# Side-chain changes in a minibinder against an RsiG-like domain-containing protein

The target was an RsiG-like domain-containing protein from Actinomycetota.

Target sequence: MIPDLDRVTSPAYLANLLTRPITDIRSMRAEGQSIENGLSYVRRVAQGRIDIVAAELQRRRDGGDPADLSDLVARLPDILADRHRSGGPVRAPHEITVDRVADELLDDLDAILGPGAISDLTHRDEADLAATRDALTDFERRLSATRRSIHDTLDTLQAELTRRYRTGEATVDSLLQ

Starting binder sequence: SNQSLEVTVKIIGEKGGRYKLEIELIFRKDGETKIYVFEIPDLTEAEVKAKIQILRDVLEMFQ

Modelled complex:
């Protein structure tokens, strides 16, 4: 369970935004950015692990030598060069929730396929690998959906900050904080 | 088996909190050597950390 993730993606998180002090809005943006950063990290690790499992499944399909890692290594530039656009900027102004959310998500990812299991990947049976790839894919899809929701929250917070600076409301809030 | 992977990663900071990775992979098997040299530009800190973790994951398969 990841309560901070549920909270920042909830519609209630943005309740009464127009009346909140600007310092609250800045804190909410910093928190959301920190959570998004951790979520992006875990999502991309999951994507890489999907590609590693896919490479092993393809090696088996091609009749390759299970002791030969040359084909995986040859694919690493392509695996690592995946440049799918991520939404929103990454900032690190707030420390209170990012490490915990990322840690919990990484624990969930490692329960599906962690480093110890990866070291023994070539000895796993094909049905287990296929099930693992499906579970990783489902996990990554859920992270992608959650990440989009956080981007929507961040866009809303940024739009309100921009409006307050354009109208001069930010100056009043700054003097009160 | 008689194979190894040596990974060198250079992390280069750029403007706006962005990074570039310069990566060299030296793969050896049965007396033959294959070398892969490439760059990945315009990365966030999270992206850098994730790519380093993927490299660690692969290195586990050589342990």
């Amino acid at each position: 369970m990841i309560p901070d993730l549920d909270r920042v993606t909830s519609p209630a998180y943005l309740a009464n935004l127009l009346t909140r002090p600007i310092t609250d809005i800045r804190s909410m943006r910093a928190e959301g950015q920190s959570i998004e950063n951790g979520l992006s990290y875990v999502r991309r690790v999951a994507q890489g692990r999907i590609d590693i499992v896919a490479a092993e499944l393809q090696r088996r399909r091609d009749g390759g030598d299970p002791a030969d890692l040359s084909d995986l290594v040859a694919r690493l530039p392509d695996i690592l060069a995946d440049r799918h656009r991520s939404g929103g900027p990454v900032r690190a102004p707030h420390e209170i929730t990012v490490d915990r959310v990322a840690d919990e998500l990484l624990d969930d990812l490692d329960a599906i396929l962690g480093p110890g299991a990866i070291s023994d990947l070539t000895h796993r049976d094909e049905a287990d690998l296929a099930a693992t790839r499906d579970a990783l894919t489902d996990f990554e899809r859920r992270l992608s959906a959650t990440r989009r929701s956080i981007h929507d929250t961040l866009d809303t917070l940024q739009a309100e900050l921009t409006r307050r600076y354009r109208t001069g409301e930010a100056t009043v809030d700054s003097l009160l904080q | 088996s008689n194979q190894s992977l040596e990974v060198t990663v250079k992390i280069i900071g750029e403007k706006g909190g962005r990074y570039k990775l310069e990566i060299e992979l030296i793969f050896r098997k049965d007396g033959e050597t294959k070398i892969y040299v490439f760059e990945i530009p315009d990365l966030t800190e999270a992206e850098v950390k994730a790519k380093i973790q993927i490299l660690r994951d692969v290195l586990e398969m050589f342990q």

All structures and outcomes described here were predicted by computation, and none was measured in an experiment.

## Step 1: A50L

Binder A50, a helix residue lying against target Y41 and R44, was changed to leucine. Predicted binding deteriorated relative to the starting design, which remained the reference, the best design so far. The leucine reached target V45 as well, but binder A46 lost its packing on target Y41, and binder E47 its packing on target R44. Despite some gains elsewhere, the larger side chain probably held this part of the helix away from the target.

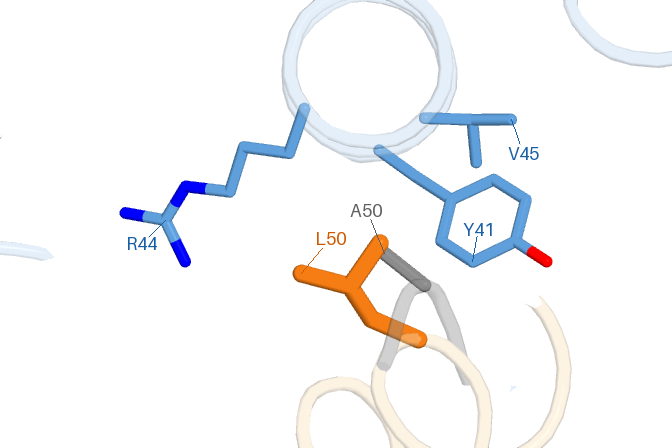
A50L is shown with target Y41, R44 and V45, the old side chain in gray, the new one in orange and the target residues in blue. Here and below, any dashes link polar atoms that lie close in one sampled model; some don't hold up in repeat predictions, and the text doesn't count them.

## Step 2: P41D

P41, in the binder's third strand, had no lasting contact with the target and was replaced by aspartate. The variant's predicted affinity was about the same, and the change was not kept. The aspartate also stayed unengaged, which may explain why the added charge mattered little.

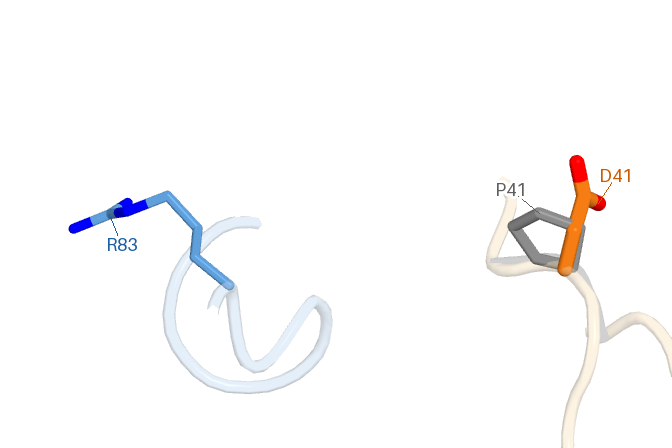
P41D is shown with target R83.

## Step 3: I23K

Lysine replaced binder I23, a second-strand residue that only grazed target L80. Grafting I23K onto the reference left its modelled grip essentially unchanged, so isoleucine stayed. The lysine packed against target L80, presumably through its hydrocarbon stem, and binder D57 gained packing on target R49. Any benefit may have been offset by placing a charge beside a nonpolar surface.

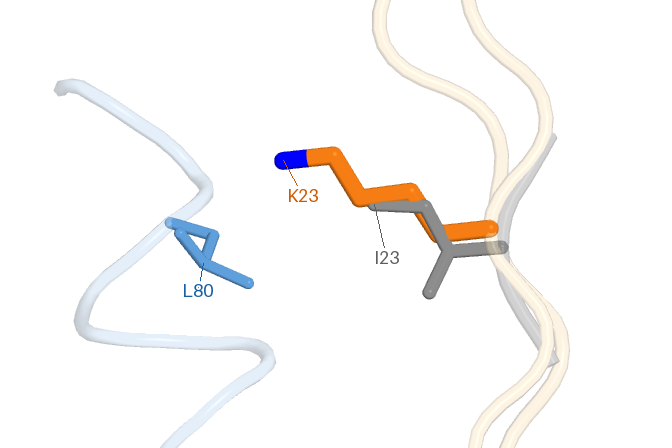
I23K is shown with target L80.

## Step 4: E60L

Binder E60, near the end of the helix, rested against target S119 and was changed to leucine. Predicted binding of the target improved, and this variant became the reference. The leucine kept the contact with S119 and extended to target P115, although binder A46 lost its packing on target Y41. A proline ring offers a nonpolar surface, which likely suited leucine better than a charged glutamate.

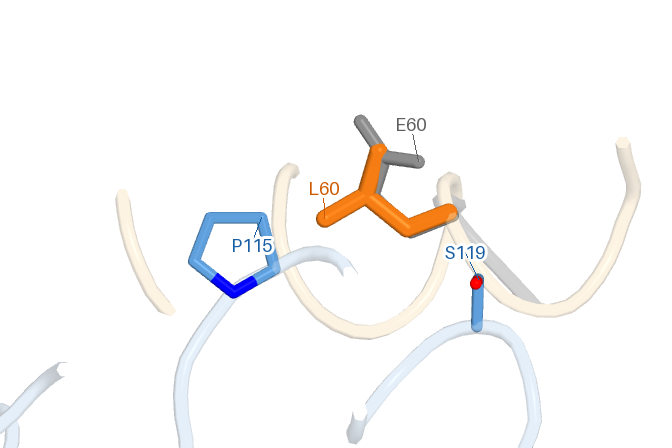
E60L is shown with target P115 and S119.

## Step 5: T33E

T33, in the binder's third strand, made no steady contact with the target and was changed to glutamate. The variant's computed affinity increased, and T33E joined E60L in the reference. The glutamate made no steady contact either, so the contacts did not explain the gain.

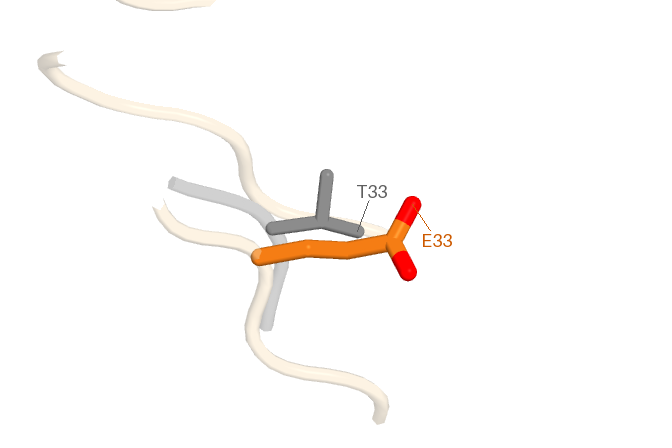
T33E is shown, with no target residue near enough to be drawn.

## Step 6: T44R, E47V and D57F

This step combined T44R, E47V and D57F. In the reference, binder loop residue T44 brushed target P93. On the binder's helix, E47 packed against target R44 and formed a salt bridge with it, while D57 paired with target R49 and lay against target I118.

Together the changes greatly loosened the predicted grip, and they were discarded. The variant could not be placed reliably on the target, so its new contacts were unknown. Removing the acidic partners of both target arginines was a plausible cause, but the damage could not be assigned to any single change.

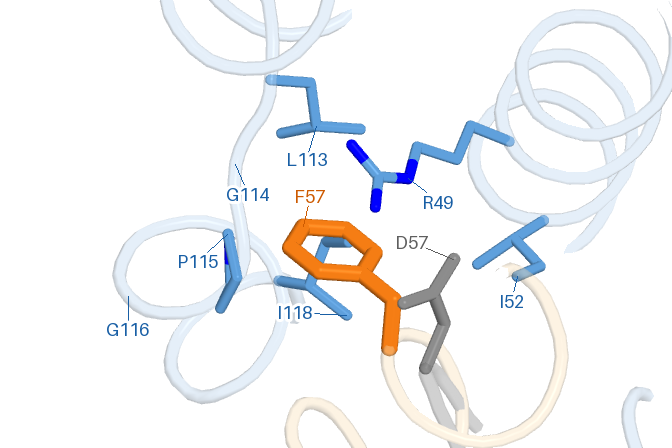
D57F is shown with the variant laid onto the reference pose, among target residues including R49, I52, P115 and I118.

## Step 7: I23F, K51H and I54Y

I23F, K51H and I54Y were made together. Binder I23 had only skimmed target L80. In the helix, binder K51 had packed against L80, hydrogen-bonded to its backbone and formed a salt bridge with target D82, while binder I54 had rested on target G48 and L80.

Predicted binding deteriorated sharply, and the reference was retained. The binder shifted on the target, with F23 now packed against target L80. Binder H51 kept the packing and hydrogen bond but lacked the salt bridge, and Y54 additionally reached target I52, L76 and I79. The tyrosine may have been too bulky for the space over target G48, although its effect was not isolated. A wider spread of contacts did not mean a better fit.

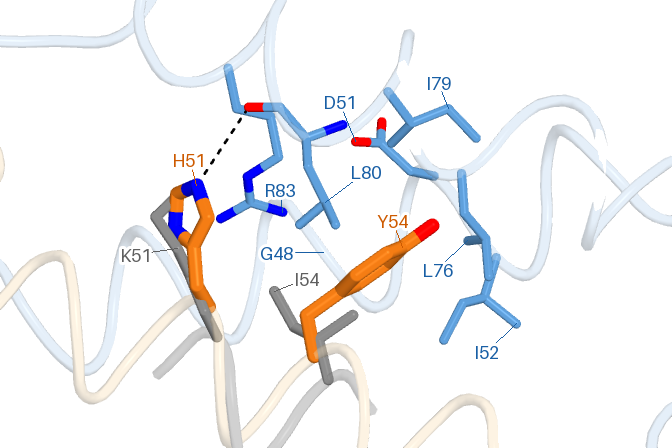
I54Y and K51H are shown with target G48, D51, I52, L76, I79, L80 and R83.

## Step 8: G16D, L21I and E22K

The binder received G16D in a loop and L21I and E22K in its second strand, all at positions without steady target contact. The variant's predicted affinity increased, and all three changes passed into the reference. Binder D16 lightly touched target P93, while I21 and K22 remained unengaged. Elsewhere, binder E45 gained packing on target I96. The benefit may have been indirect, through the shape of the loop or sheet, and no one change could be credited.

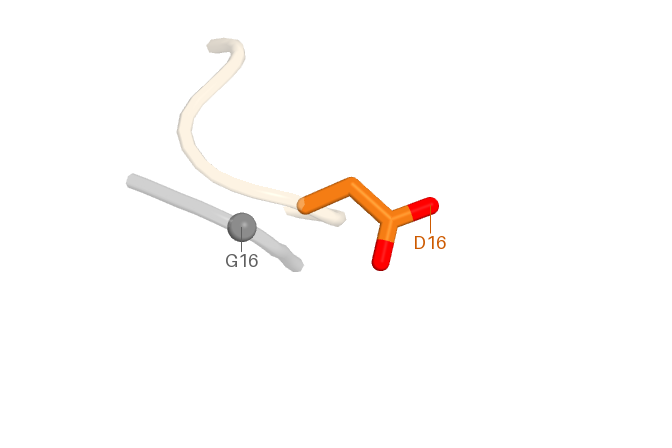
G16D is shown, with no target residue close enough to be drawn.

## Step 9: I23L

Binder I23, still at the fringe of target L80, was changed to its isomer leucine. Grafting I23L onto the reference left the computed grip much as it was, and the change was dropped. Leucine touched L80 just as faintly. Taken with I23K, this suggested that the interface depended little on the exact side chain here.

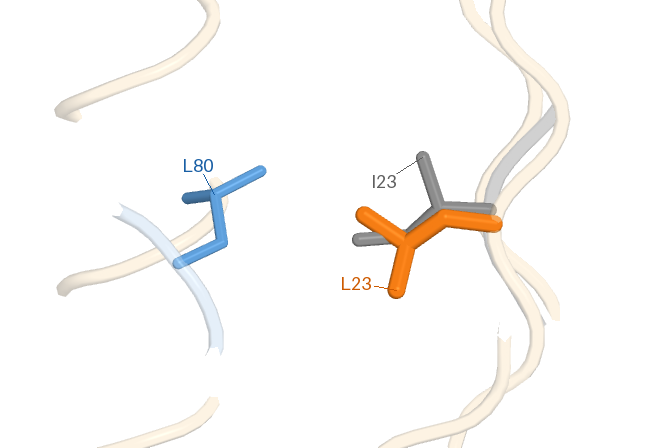
I23L is shown with target L80.

## Step 10: K15R, D30N and D42N

This step introduced K15R in the binder's first strand, D30N in a loop and D42N in the third strand. None of the original residues touched the target consistently. Predicted binding remained comparable, and the reference stood. The replacements were likewise unengaged. A salt bridge appeared between binder K29 and target D68, but such pairs often contribute little when water competes for them.

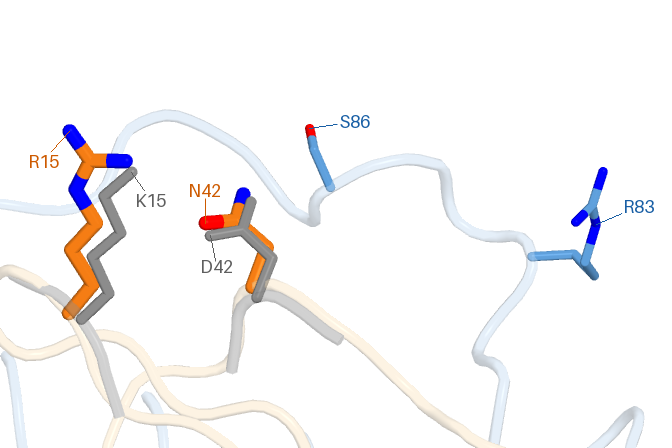
D42N and K15R are shown with target R83 and S86.

## Step 11: A46I

Binder A46, early in the helix, lay against target Y41 in the current reference and was changed to isoleucine. The variant's modelled affinity was maintained, and the change was not adopted. Isoleucine kept that contact and also reached target N37, S40 and I96, but the salt bridge between binder K51 and target D82 disappeared. There seemed to be room for a larger residue, with the local gain perhaps cancelled by the loss elsewhere.

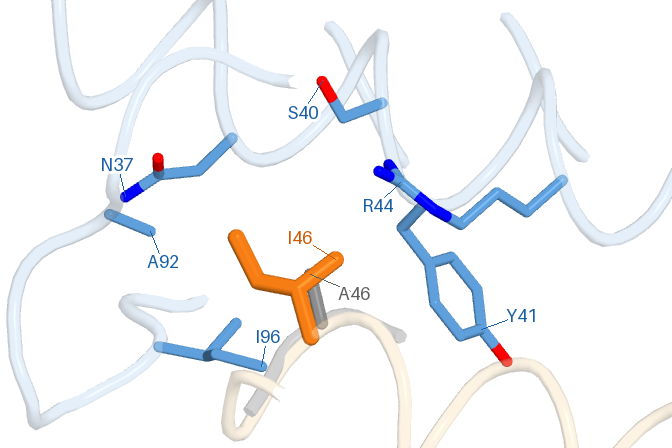
A46I is shown with target N37, S40, Y41, R44, A92 and I96.

## Step 12: Q53N, I54S and L60F

Q53N, I54S and L60F were combined on the binder's helix. Q53 had contacted target V45, I54 had covered target G48 and L80, and L60 had lain against target P115 and S119.

Adding these changes to the reference severely loosened its predicted grip, and none was kept. No dependable arrangement of the complex emerged from which to read new contacts. A small, polar serine at position 54 could have removed central hydrophobic packing, although the shorter N53 or the larger F60 might also have contributed.

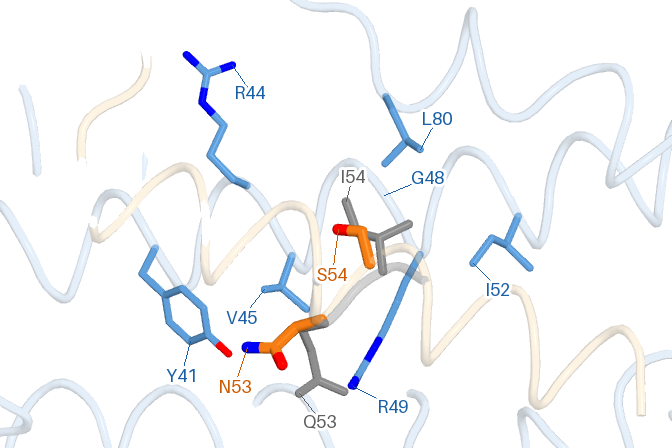
I54S and Q53N are shown with the variant superimposed on the reference pose, among target residues including V45, G48, I52 and L80.

## Step 13: K51M

Methionine replaced binder K51, which packed on target L80, hydrogen-bonded to its backbone and paired with target D82. Computed binding after K51M remained comparable, and lysine was retained. Methionine preserved only the packing, and the salt bridge between binder E47 and target R44 was also lost. Nonpolar contact with L80 therefore appeared sufficient at this position, which made the missing D82 salt bridge an unlikely sole explanation for step 7.

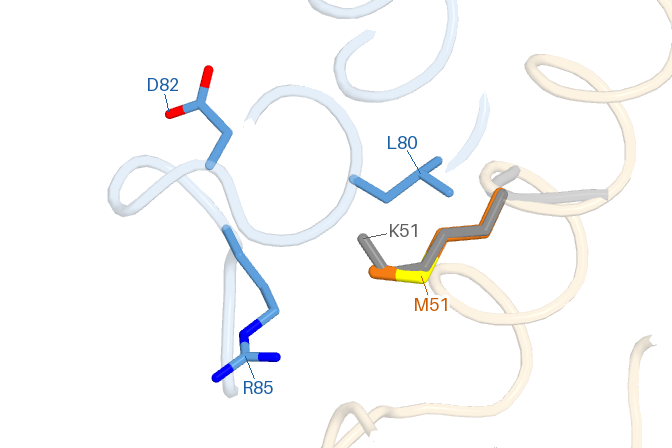
K51M is shown with target L80, D82 and R85.

## Step 14: L25Y

L25, in the binder's second strand, sat against target L76 and was changed to tyrosine. The variant's predicted affinity decreased, and it was set aside. Tyrosine touched target V73 as well as L76, and binder L60 gained target I118. However, binder F27, Y36 and I40 lost their packing on target L69, A74 and L80, respectively. The large ring probably kept the surrounding sheet from settling against the target helix.

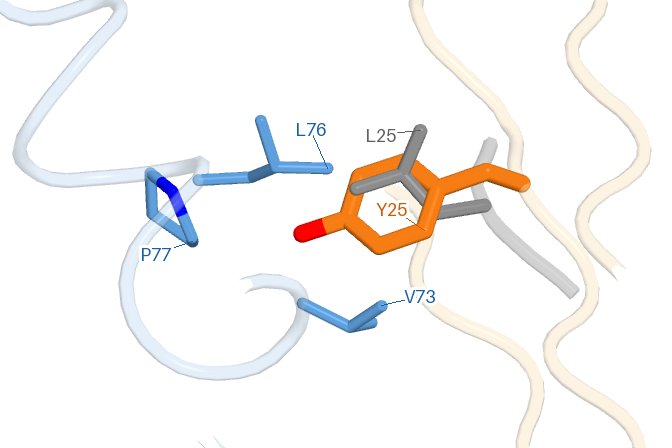
L25Y is shown with target V73, L76 and P77.

## Step 15: I54V

Binder I54, over target G48 and L80, was shortened to valine. Placing I54V in the reference left its expected grip about the same, so isoleucine remained. Valine held the same partners, although binder E45 lost contact with target I96. A branched, nonpolar residue of similar size apparently sufficed, consistent with the suspicion that tyrosine and serine had fitted poorly.

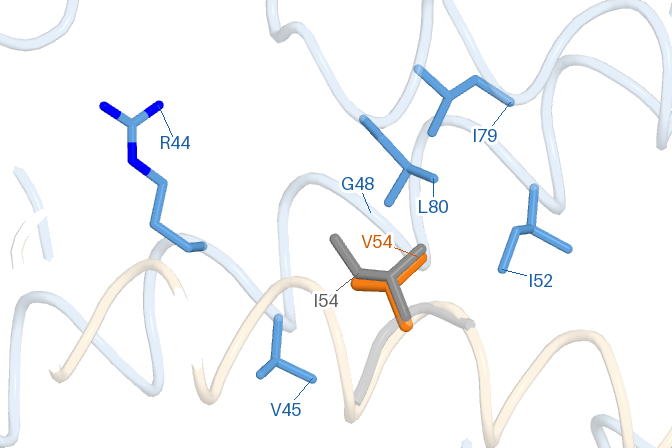
I54V is shown with target R44, V45, G48, I52, I79 and L80.

## Step 16: E45L

E45, at the start of the binder's helix, leaned on target I96 and was replaced by leucine. Predicted binding remained comparable, and the change was not carried forward. Leucine made no lasting target contact, suggesting that the interaction with I96 was dispensable. Unlike the same exchange at position 60, this one found no nonpolar surface to cover.

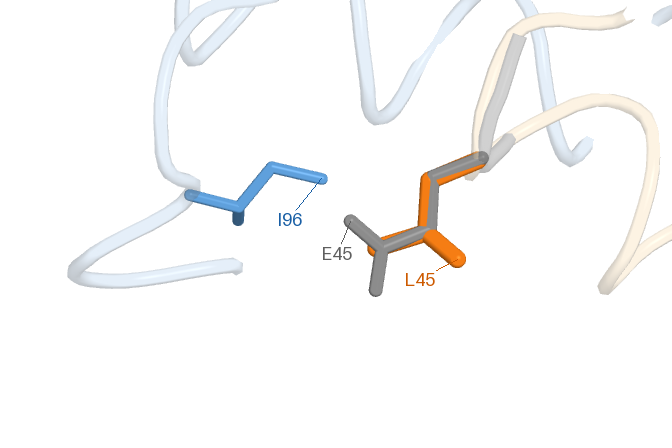
E45L is shown with target I96.

## Step 17: L55I

Binder L55, a helix residue in contact with target L80, was changed to isoleucine. The variant's computed affinity was maintained, and the reference was left as it stood. Isoleucine still met L80, while binder L25 gained packing on target P77 and binder I40 on target A81. Either isomer seemed able to supply the nonpolar surface needed here.

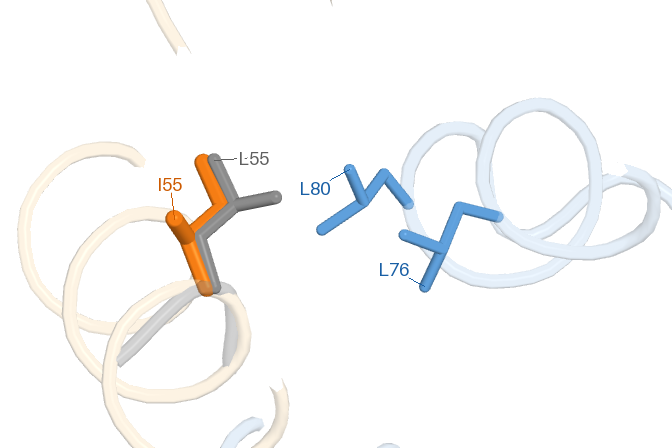
L55I is shown with target L76 and L80.

## The design carrying G16D, L21I, E22K, T33E and E60L

The best design overall was the reference established in step 8. It was predicted to bind far better than the starting design, and its interface was modelled with confidence.

Final binder sequence: SNQSLEVTVKIIGEKDGRYKIKIELIFRKDGEEKIYVFEIPDLTEAEVKAKIQILRDVLLMFQ

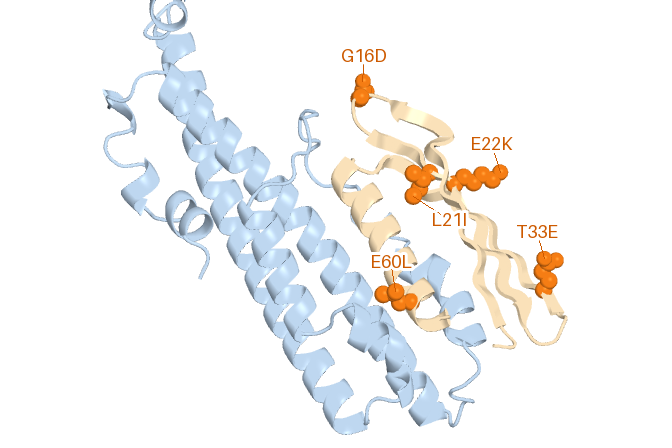
The whole final complex is shown with the target in pale blue, the binder in pale orange and the side chains that differ from the start as orange spheres.

## What the target asked of a binder

The predictions favored a broad hydrophobic face against target L69, V73, L76, P77 and L80. The binder's sheet supplied L5, L25, F27, Y36, F38 and I40, and its helix supplied I54, L55, V58, M61 and F62, although most of these were never varied. Medium-sized aliphatic residues suited binder positions 25, 54 and 55. Alanine was preferred to leucine at position 50, and leucine to glutamate at position 60, beside target P115.

Around this face, the favored design paired binder E47 and D57 with target R44 and R49, though neither acid was tested alone. Binder position 51 accepted lysine or methionine against target L80, and positions 23, 41, 45 and 46 tolerated the single changes tried. The predictions also favored T33E and the combination of G16D, L21I and E22K, despite their having little or no target contact.

The predictions argued against added bulk at binder positions 25 and 50, where new contacts came at the expense of neighboring ones. Less certainly, because the evidence came from combined changes, they also argued against a large aromatic or small polar residue at position 54, and against removing both acids that faced the target's arginines.